Nanobody edits at the surface of Brevibacillus kinase-associated lipoprotein B

The nanobody covered a patch of kinase-associated lipoprotein B, from Brevibacillus, built from three stretches of chain: a largely hydrophobic loop running into a strand, the start of a helix, and the acidic and aromatic end of the C-terminal helix. All structures and binding effects described here were computed, and none was tested by experiment.

Target sequence: MSERSLQLGDIVTVRHRTGEYISEIIELTPSKALVKTLAVLTHPTQGDLHNLYETNVPLFHQRKAMAFLEKVYVPTAVLQPYSGEGVPSYPDSLQQALQKLEEQLRERGDEYANLALHQLTQLREEYFS

Starting nanobody: QLQLVESGGGLVQAGGSMRLSCAASGTDYLEFVGWHRQAPGKQRELVARILGSSTKYDDSVKGRFTISRDNTKNTVYLQMNSLKVEDTAVYYCAAPDPATPIFKESAFKYWGQGTQVTVSS

Co-folded model of the target and the binder:
């Protein structure tokens, strides 16, 4: 891939703990960046982070999306310039990301998907009324 | 800190129209706002809310009231048409913490001072 020149205030996409977000760069060094969450592109995968898609794990984790304006340090290497026509509103993006993950899980249709859908039902109730 | 200020209330004849405004300060983003009203002797009730691009209305105002947002002015509006005497109340806008993934009525934390709407017959 070609080199990229990122700078403070740039809007980027970032993957973090199986979620994917549109974020603003708040701090930037060669190795680390502090990013501020503006929208959700992909809702985090449910279950154990180290045993993706497994049901036979010690704890099947419920995993929330990063909140609006939540800041996190990430490796600079995981940042990608955001090329979309604008940043969607955070609540609309969260709703769409949830729906997309739910549709994928319904298509998958196995035991893992059933457990993950149960977690997303609880999260939807926590996020929305 | 998020502050909300309502304006636009007053006296109006039944059948008339009025637009309320809820101006926000202390945030660049106002994604979830509810308009509520409290008539004398009644409990405060949600009449309309906007969440991103989504809107929801109480059945008593559907088709007559429209909630909207102008992001360039950081303001949410309630357009009230075909007003009835029963719409007489103090109207309040409310919003949650701007930095929240929680978008339900229990999250409403910041409230304006209210604006009186009086509908005369």
């Amino acid at each position: 891939m070609s080199e990229r020149s990122l700078q403070l205030g740039d809007i980027v996409t970032v993957r973090h703990r199986t979620g994917e977000y549109i974020s603003e760069i708040i701090e930037l060094t060669p190795s680390k960046a502090l990013v501020k969450t503006l929208a959700v592109l992909t809702h985090p995968t449910q279950g154990d982070l180290h045993n993706l898609y497994e049901t036979n794990v010690p704890l099947f984790h419920q995993r929330k999306a990063m909140a609006f304006l939540e800041k996190v340090y990430v490796p600079t290497a995981v940042l990608q310039p955001y090329s979309g026509e604008g940043v969607p509103s955070y609540p609309d993006s969260l709703q769409q990301a949830l729906q997309k993950l739910e549709e994928q899980l319904r298509e998958r249709g196995d035991e893992y998907a059933n457990l993950a859908l149960h977690q997303l039902t609880q999260l939807r109730e926590e996020y929305f009324s | 800190q998020l502050q909300l200020v309502e304006s636009g209330g007053g006296l109006v004849q039944a059948g008339g129209s009025m637009r309320l405004s809820c101006a926000a300060s202390g945030t660049d983003y106002l994604e979830f706002v509810g308009w509520h009203r409290q008539a004398p002797g009644k409990q405060r009730e949600l009449v309309a809310r906007i969440l991103g691009s989504s809107t929801k209305y109480d059945d008593s105002v559907k088709g007559r009231f429209t909630i909207s947002r102008d992001n360039t002015k950081n303001t949410v509006y309630l357009q009230m048409n075909s007003l009835k005497v029963e719409d007489t109340a103090v109207y309040y806008c409310a919003a949650p913490d701007p930095a929240t993934p929680i978008f339900k009525e229990s999250a409403f934390k910041y409230w304006g001072q209210g604006t009186q709407v009086t509908v005369s017959s």

Residues are numbered sequentially along each chain, without an antibody numbering scheme. In the binder's CDR1, Tyr29 lay against target Phe68 and Leu69, and Glu31 against target Ser89 and Pro91. In CDR2, Leu51 met target Pro91 and Phe128, while Ser53 hydrogen-bonded to target Asp92. In CDR3, Pro101 through Lys104 ran along the target's C-terminal end, with Pro101 also reaching target Ala67. Each trial was compared with the baseline, the best design up to that point.

Trial 1 made the edit G52K in CDR2, and the predicted effect was strongly negative. Binder Gly52 had only grazed target Ser89, Pro91 and Asp92, and with lysine there the nanobody could not be placed reliably. A glycine this near the start of the helix may leave no room for a long side chain, or may permit a turn that other residues resist.

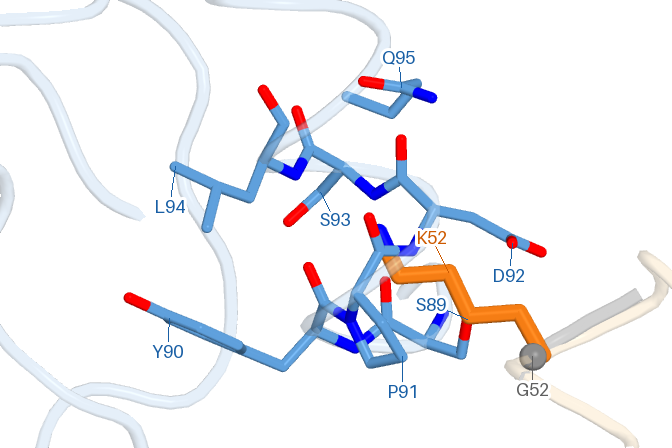
G52K laid onto the earlier design's pose near target Ser89, Pro91 and Asp92, with the old side chain in gray, the new one in orange and target residues in blue. The close-ups each come from a single predicted structure, whose polar contacts are dashed; the description keeps to bonds found in a majority of the models.

Trial 2, S53R, had a negative predicted effect. Binder Ser53 had formed hydrogen bonds with target Asp92, including a backbone one, whereas the variant's position on the target was uncertain. Arginine can pair with aspartate, but its length probably suited this close approach less well than a small hydroxyl did.

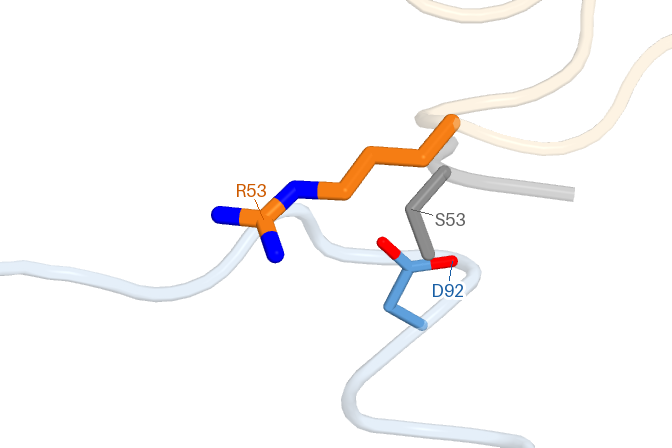
S53R beside target Asp92.

In trial 3, the predicted effect of I102Y in CDR3 was positive. Isoleucine had rested against target Glu126; tyrosine kept that contact and added a hydrogen bond to target Lys64. A ring tipped with a hydroxyl plausibly suited this charged area by offering both packing and polar reach. Binder Lys104 lost its hydrogen bond to the backbone of target Glu125 and its contact with target Phe128, but the edit still entered the baseline.

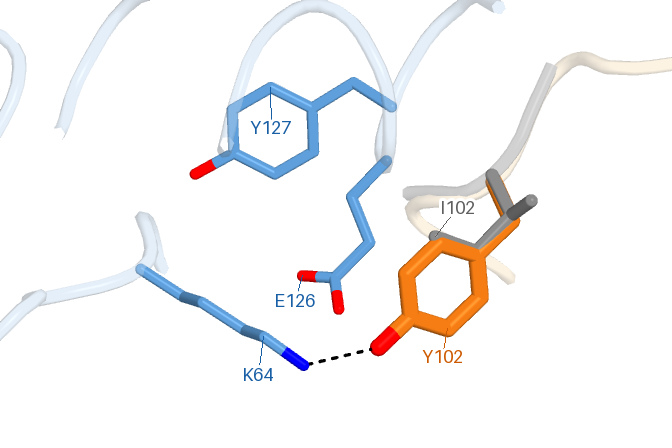
I102Y with target Lys64, Glu126 and Tyr127.

Trial 4 introduced F103Y, with an essentially neutral predicted effect. Either ring sat against target Tyr90, Pro91 and Phe128, and the main-chain hydrogen bond with target Tyr127 persisted. Nearby, binder Tyr102 gained a hydrogen bond to target Glu126, while binder Pro101 lost contact with target Tyr127. The added hydroxyl found no partner of its own in this largely nonpolar site, and the baseline kept Phe103.

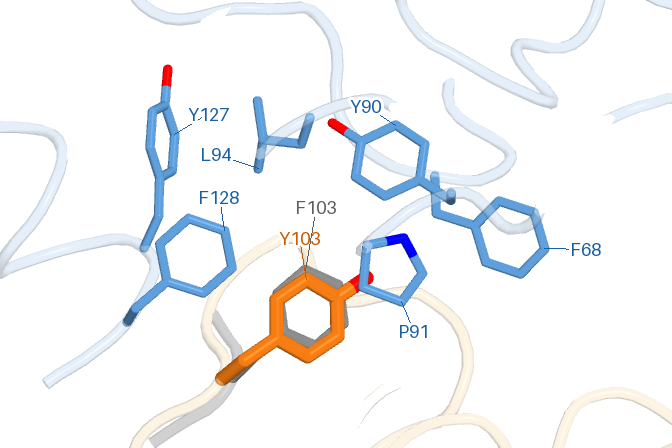
F103Y among target Tyr90, Pro91, Tyr127 and Phe128.

The CDR1 edit E31G, in trial 5, was predicted to have a strongly negative effect. Binder Glu31 had leaned on target Ser89 and Pro91, and without its side chain no dependable arrangement of the complex emerged. Glycine would remove that packing and might also loosen the loop.

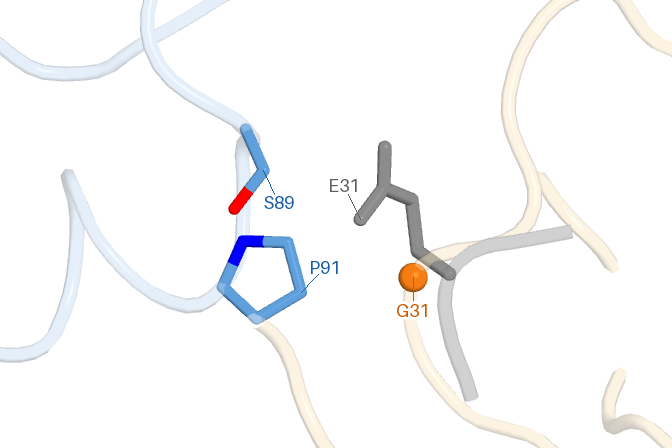
E31G next to target Ser89 and Pro91.

Trial 6 combined P101V and F103L in CDR3, for a large positive predicted effect. Binder Val101 touched target Ala67 and Tyr127, as proline had. Binder Leu103 likewise retained the contacts with target Tyr90, Pro91 and Phe128 and the main-chain bond with target Tyr127. The new interactions came from their neighbors: binder Thr100 formed a backbone-to-backbone hydrogen bond with target Phe68, and binder Lys104 settled against target Glu126 and hydrogen-bonded to its backbone.

Releasing the proline constraint, shrinking the side chain at 103, or both may have let the loop seat more closely while keeping its hydrophobic contacts. Neither edit was tried alone, so the credit could not be divided. Both joined I102Y in the baseline.

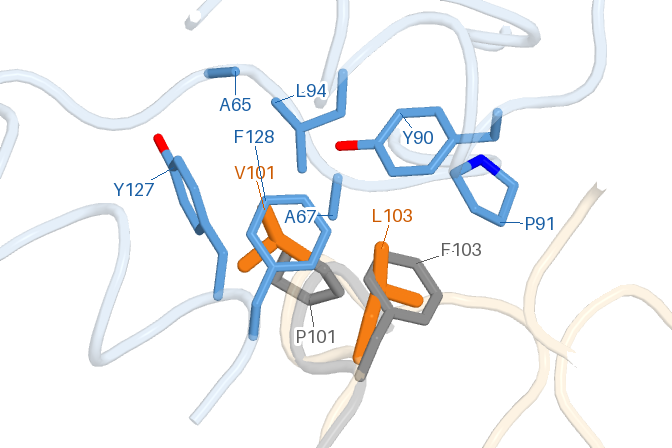
P101V and F103L with target Ala67, Tyr90, Pro91, Tyr127 and Phe128.

Trial 7 tested L51F in CDR2, and its predicted effect was sharply negative. Binder Leu51 had bridged target Pro91 and Phe128, but the phenylalanine variant had no clear placement. Since binder Leu103 touched the same pair, a larger, rigid ring may have crowded a space that was already filled.

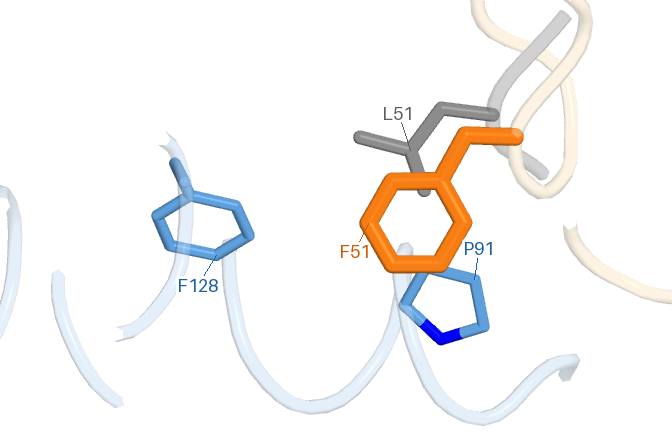
L51F facing target Pro91 and Phe128.

Pairing L51Y with T100R in trial 8 also gave a strongly negative predicted effect. In the baseline, binder Leu51 contacted target Pro91 and Phe128, and binder Thr100 bonded through its backbone to target Phe68. The edited complex was too uncertain to show what became of either. The result fitted the idea that a ring was unwelcome at 51, although the arginine's share remained unknown.

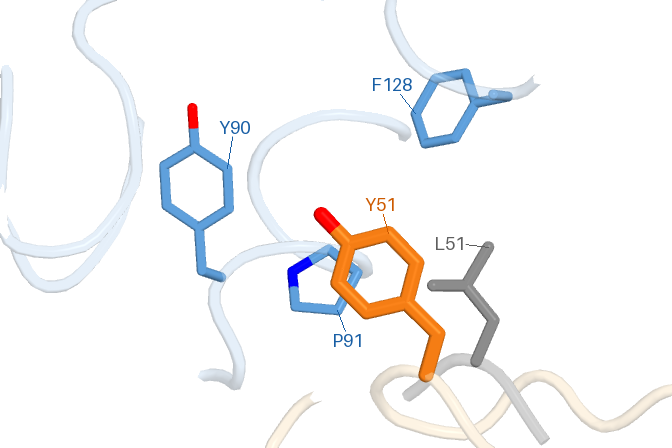
L51Y with target Tyr90, Pro91 and Phe128.

For P98E in CDR3, trial 9 returned a large negative predicted effect. Binder Pro98 had made only glancing contact with target Phe68 and Leu69, yet the variant lacked a reliable binding position. Such light contact did not explain the loss; proline may instead have been holding the loop in shape.

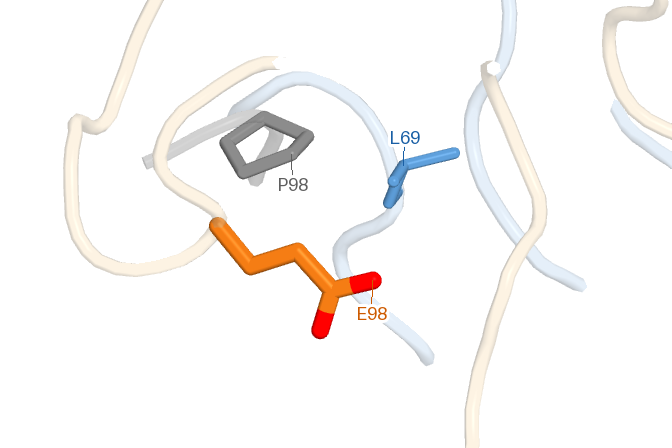
P98E near target Leu69.

Trial 10 made the edit L103I, whose predicted effect was strongly negative. Binder Leu103 had fitted against target Tyr90, Pro91 and Phe128 while its backbone bonded to target Tyr127, and none of this could be established for isoleucine. The two side chains share size and hydrophobicity, so shape was the likely cause. Isoleucine branches next to the backbone, where it could disturb the packing or the main-chain bond. Leucine, phenylalanine and tyrosine, all accommodated here, branch farther out.

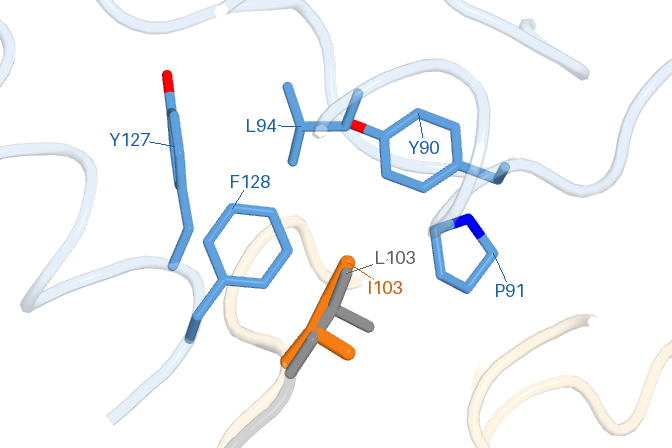
L103I amid target Tyr90, Pro91, Leu94, Tyr127 and Phe128.

With E31V in trial 11, the predicted effect was heavily negative. Binder Glu31 had lain against target Pro91 in this baseline, and valine left the complex poorly defined. A hydrophobic side chain was evidently not enough beside the proline. As glycine had also fared badly, glutamate's reach or charge probably mattered.

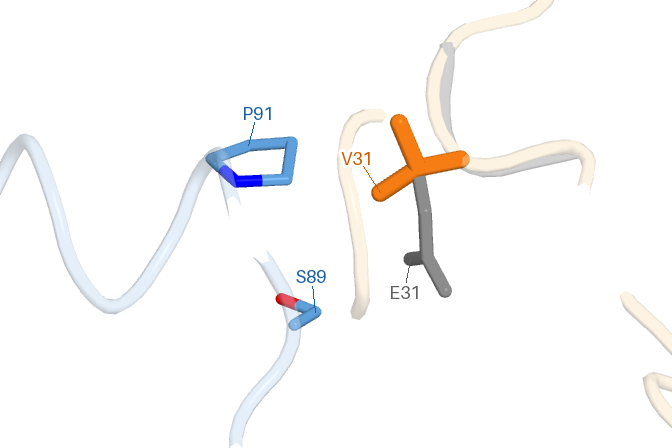
E31V laid onto the earlier design's pose beside target Ser89 and Pro91.

Trial 12 brought together E31S and Y102G, and the predicted effect was strongly negative. The edits shortened the binder side chain that met target Pro91 and removed the one that hydrogen-bonded to target Lys64 and rested on target Glu126. No trustworthy geometry remained. Either loss could have been responsible, and a glycine might also have made CDR3 too flexible.

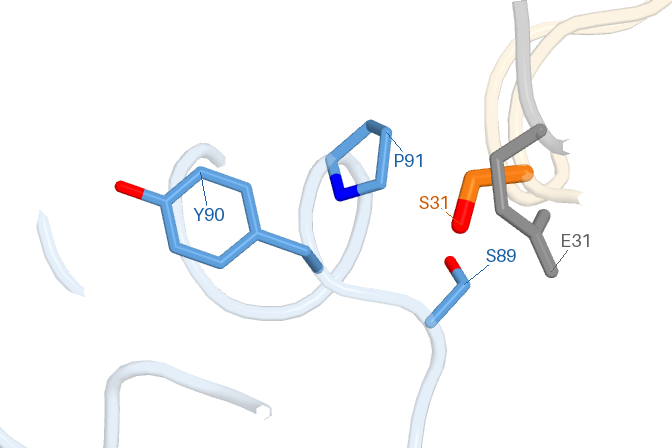
E31S with target Ser89, Tyr90 and Pro91.

K104L, in trial 13, produced a large negative predicted effect. Binder Lys104 had stretched along target Glu126, Phe128 and Ser129 and hydrogen-bonded to the Glu126 backbone; the leucine variant could not be positioned with confidence. The C-terminal end of a helix exposes carbonyl oxygens and tends to favor positive charge, which may be why lysine suited this spot better than a shorter, nonpolar residue.

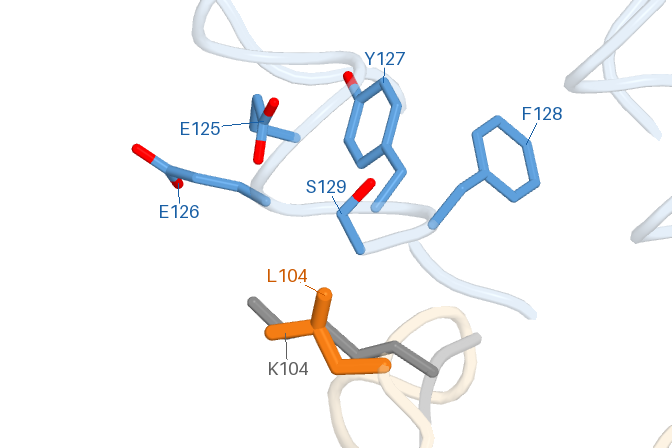
K104L laid onto the earlier design's pose along target Glu125 through Ser129.

In trial 14, P98S was strongly negative in its predicted effect. Binder Pro98 had merely brushed target Phe68 and Leu69, but serine, like glutamate before it, left the nanobody's placement unresolved. Similar results from a small neutral residue and a larger charged one suggested that the loss of proline's backbone restraint was the common cause.

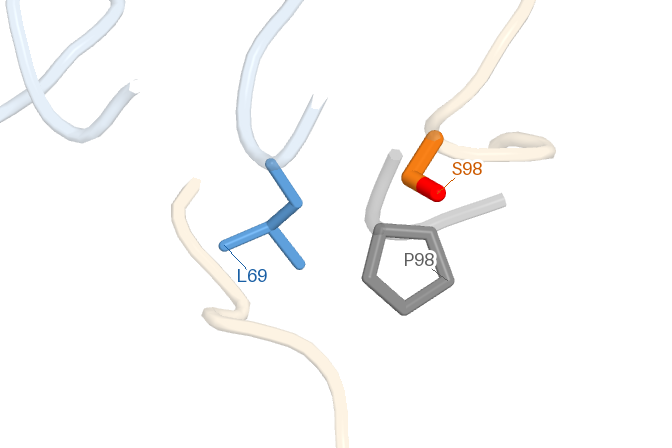
P98S laid onto the earlier design's pose near target Leu69.

Trial 15 tried T100Y, with a strongly negative predicted effect. Binder Thr100 had shared a main-chain hydrogen bond with target Phe68, and the variant yielded no convincing complex. Tyrosine can make the same backbone bond in principle, so its bulk, or the loss of threonine's influence on local loop shape, was a plausible cause.

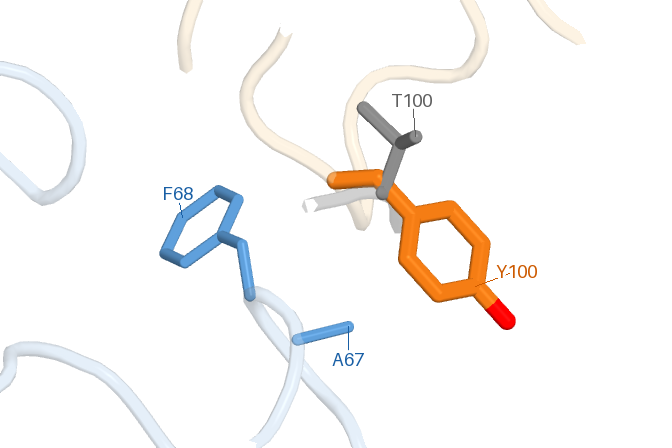
T100Y laid onto the earlier design's pose beside target Ala67 and Phe68.

Trial 16 joined A99E with Y102I, and the prediction was about unchanged. Binder Glu99 touched target Leu69, as alanine had. Binder Ile102 stayed against target Glu126 but could not make tyrosine's hydrogen bond to target Lys64, and binder Lys104 lost its bond to the target Glu126 backbone. Tyrosine had outperformed isoleucine in trial 3, so the two edits may have offset each other. The pair was not carried forward.

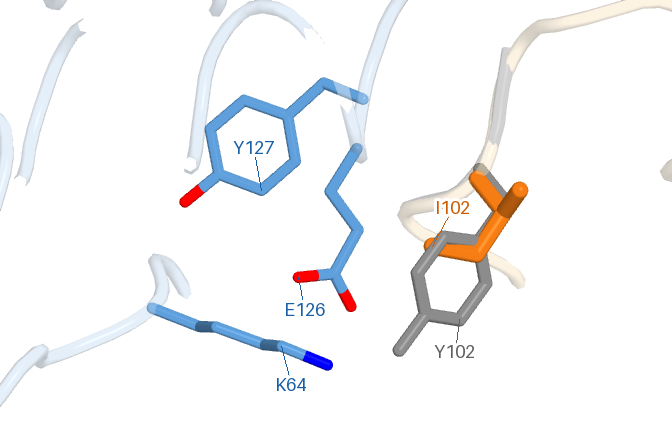
Y102I with target Lys64, Glu126 and Tyr127.

Trial 17 made A99E alone, and the predicted effect was positive. Where binder Ala99 had rested on target Leu69, glutamate extended along the strand to touch target Glu70 as well. Both glutamates would normally be negatively charged, so the longer side chain's added packing was a likelier explanation than charge pairing. The result also suggested that giving up Tyr102 had masked this benefit in trial 16. A99E entered the baseline.

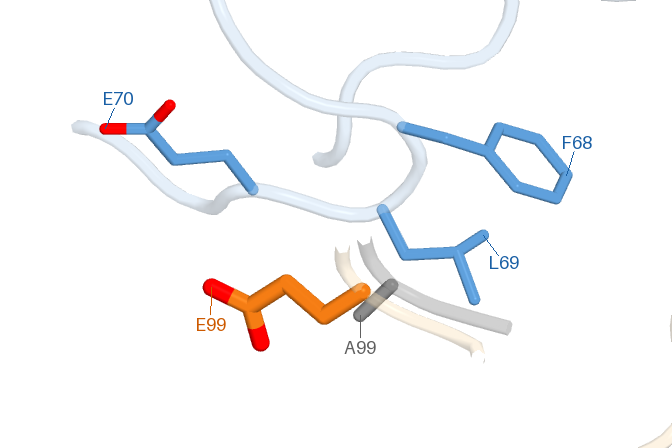
A99E alongside target Phe68, Leu69 and Glu70.

The best design overall carried A99E, P101V, I102Y and F103L, all in CDR3. Together they had a large positive predicted effect relative to the starting nanobody, and the interface was modeled with confidence.

Final nanobody: QLQLVESGGGLVQAGGSMRLSCAASGTDYLEFVGWHRQAPGKQRELVARILGSSTKYDDSVKGRFTISRDNTKNTVYLQMNSLKVEDTAVYYCAAPDPETVYLKESAFKYWGQGTQVTVSS

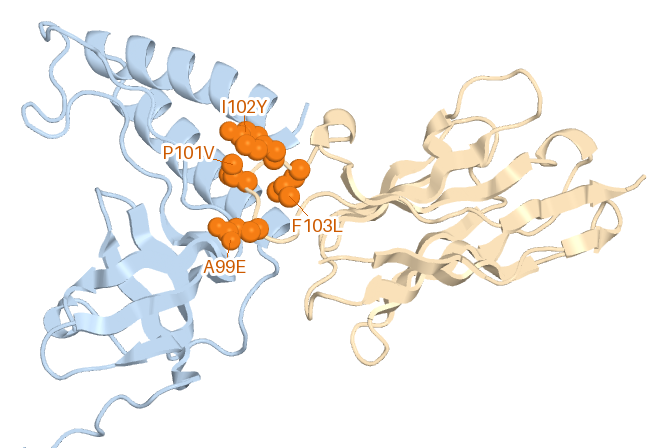
The whole final complex, with the target in pale blue, the binder in pale orange and the side chains from A99E, P101V, I102Y and F103L as orange spheres.

The predictions favored a binder that covered target Pro91 and Phe128 with leucines at 51 and 103, and fastened CDR3 through main-chain hydrogen bonds from Thr100 to target Phe68 and from Leu103 to target Tyr127. A compact hydrophobic Val101 lay on target Ala67 and Tyr127, though its benefit was seen only together with Leu103. Around this center, longer side chains with polar ends were preferred: binder Glu31 on target Pro91, Glu99 along target Leu69 and Glu70, Tyr102 reaching target Lys64, and Lys104 at the end of the target's C-terminal helix. CDR2 fared best with small residues, Gly52 and Ser53, near target Asp92. Binder Tyr29 covered target Phe68 and Leu69 but was never varied.

On the binder, the predictions disfavored aromatic rings at 51 and 100, long basic side chains at 52 and 53, shorter residues at 31, isoleucine at 103, leucine at 104, and replacement of Pro98. They also favored keeping glycine and proline at 52 and 98 despite their faint contacts, a sign that lightly touching positions were not necessarily free to change.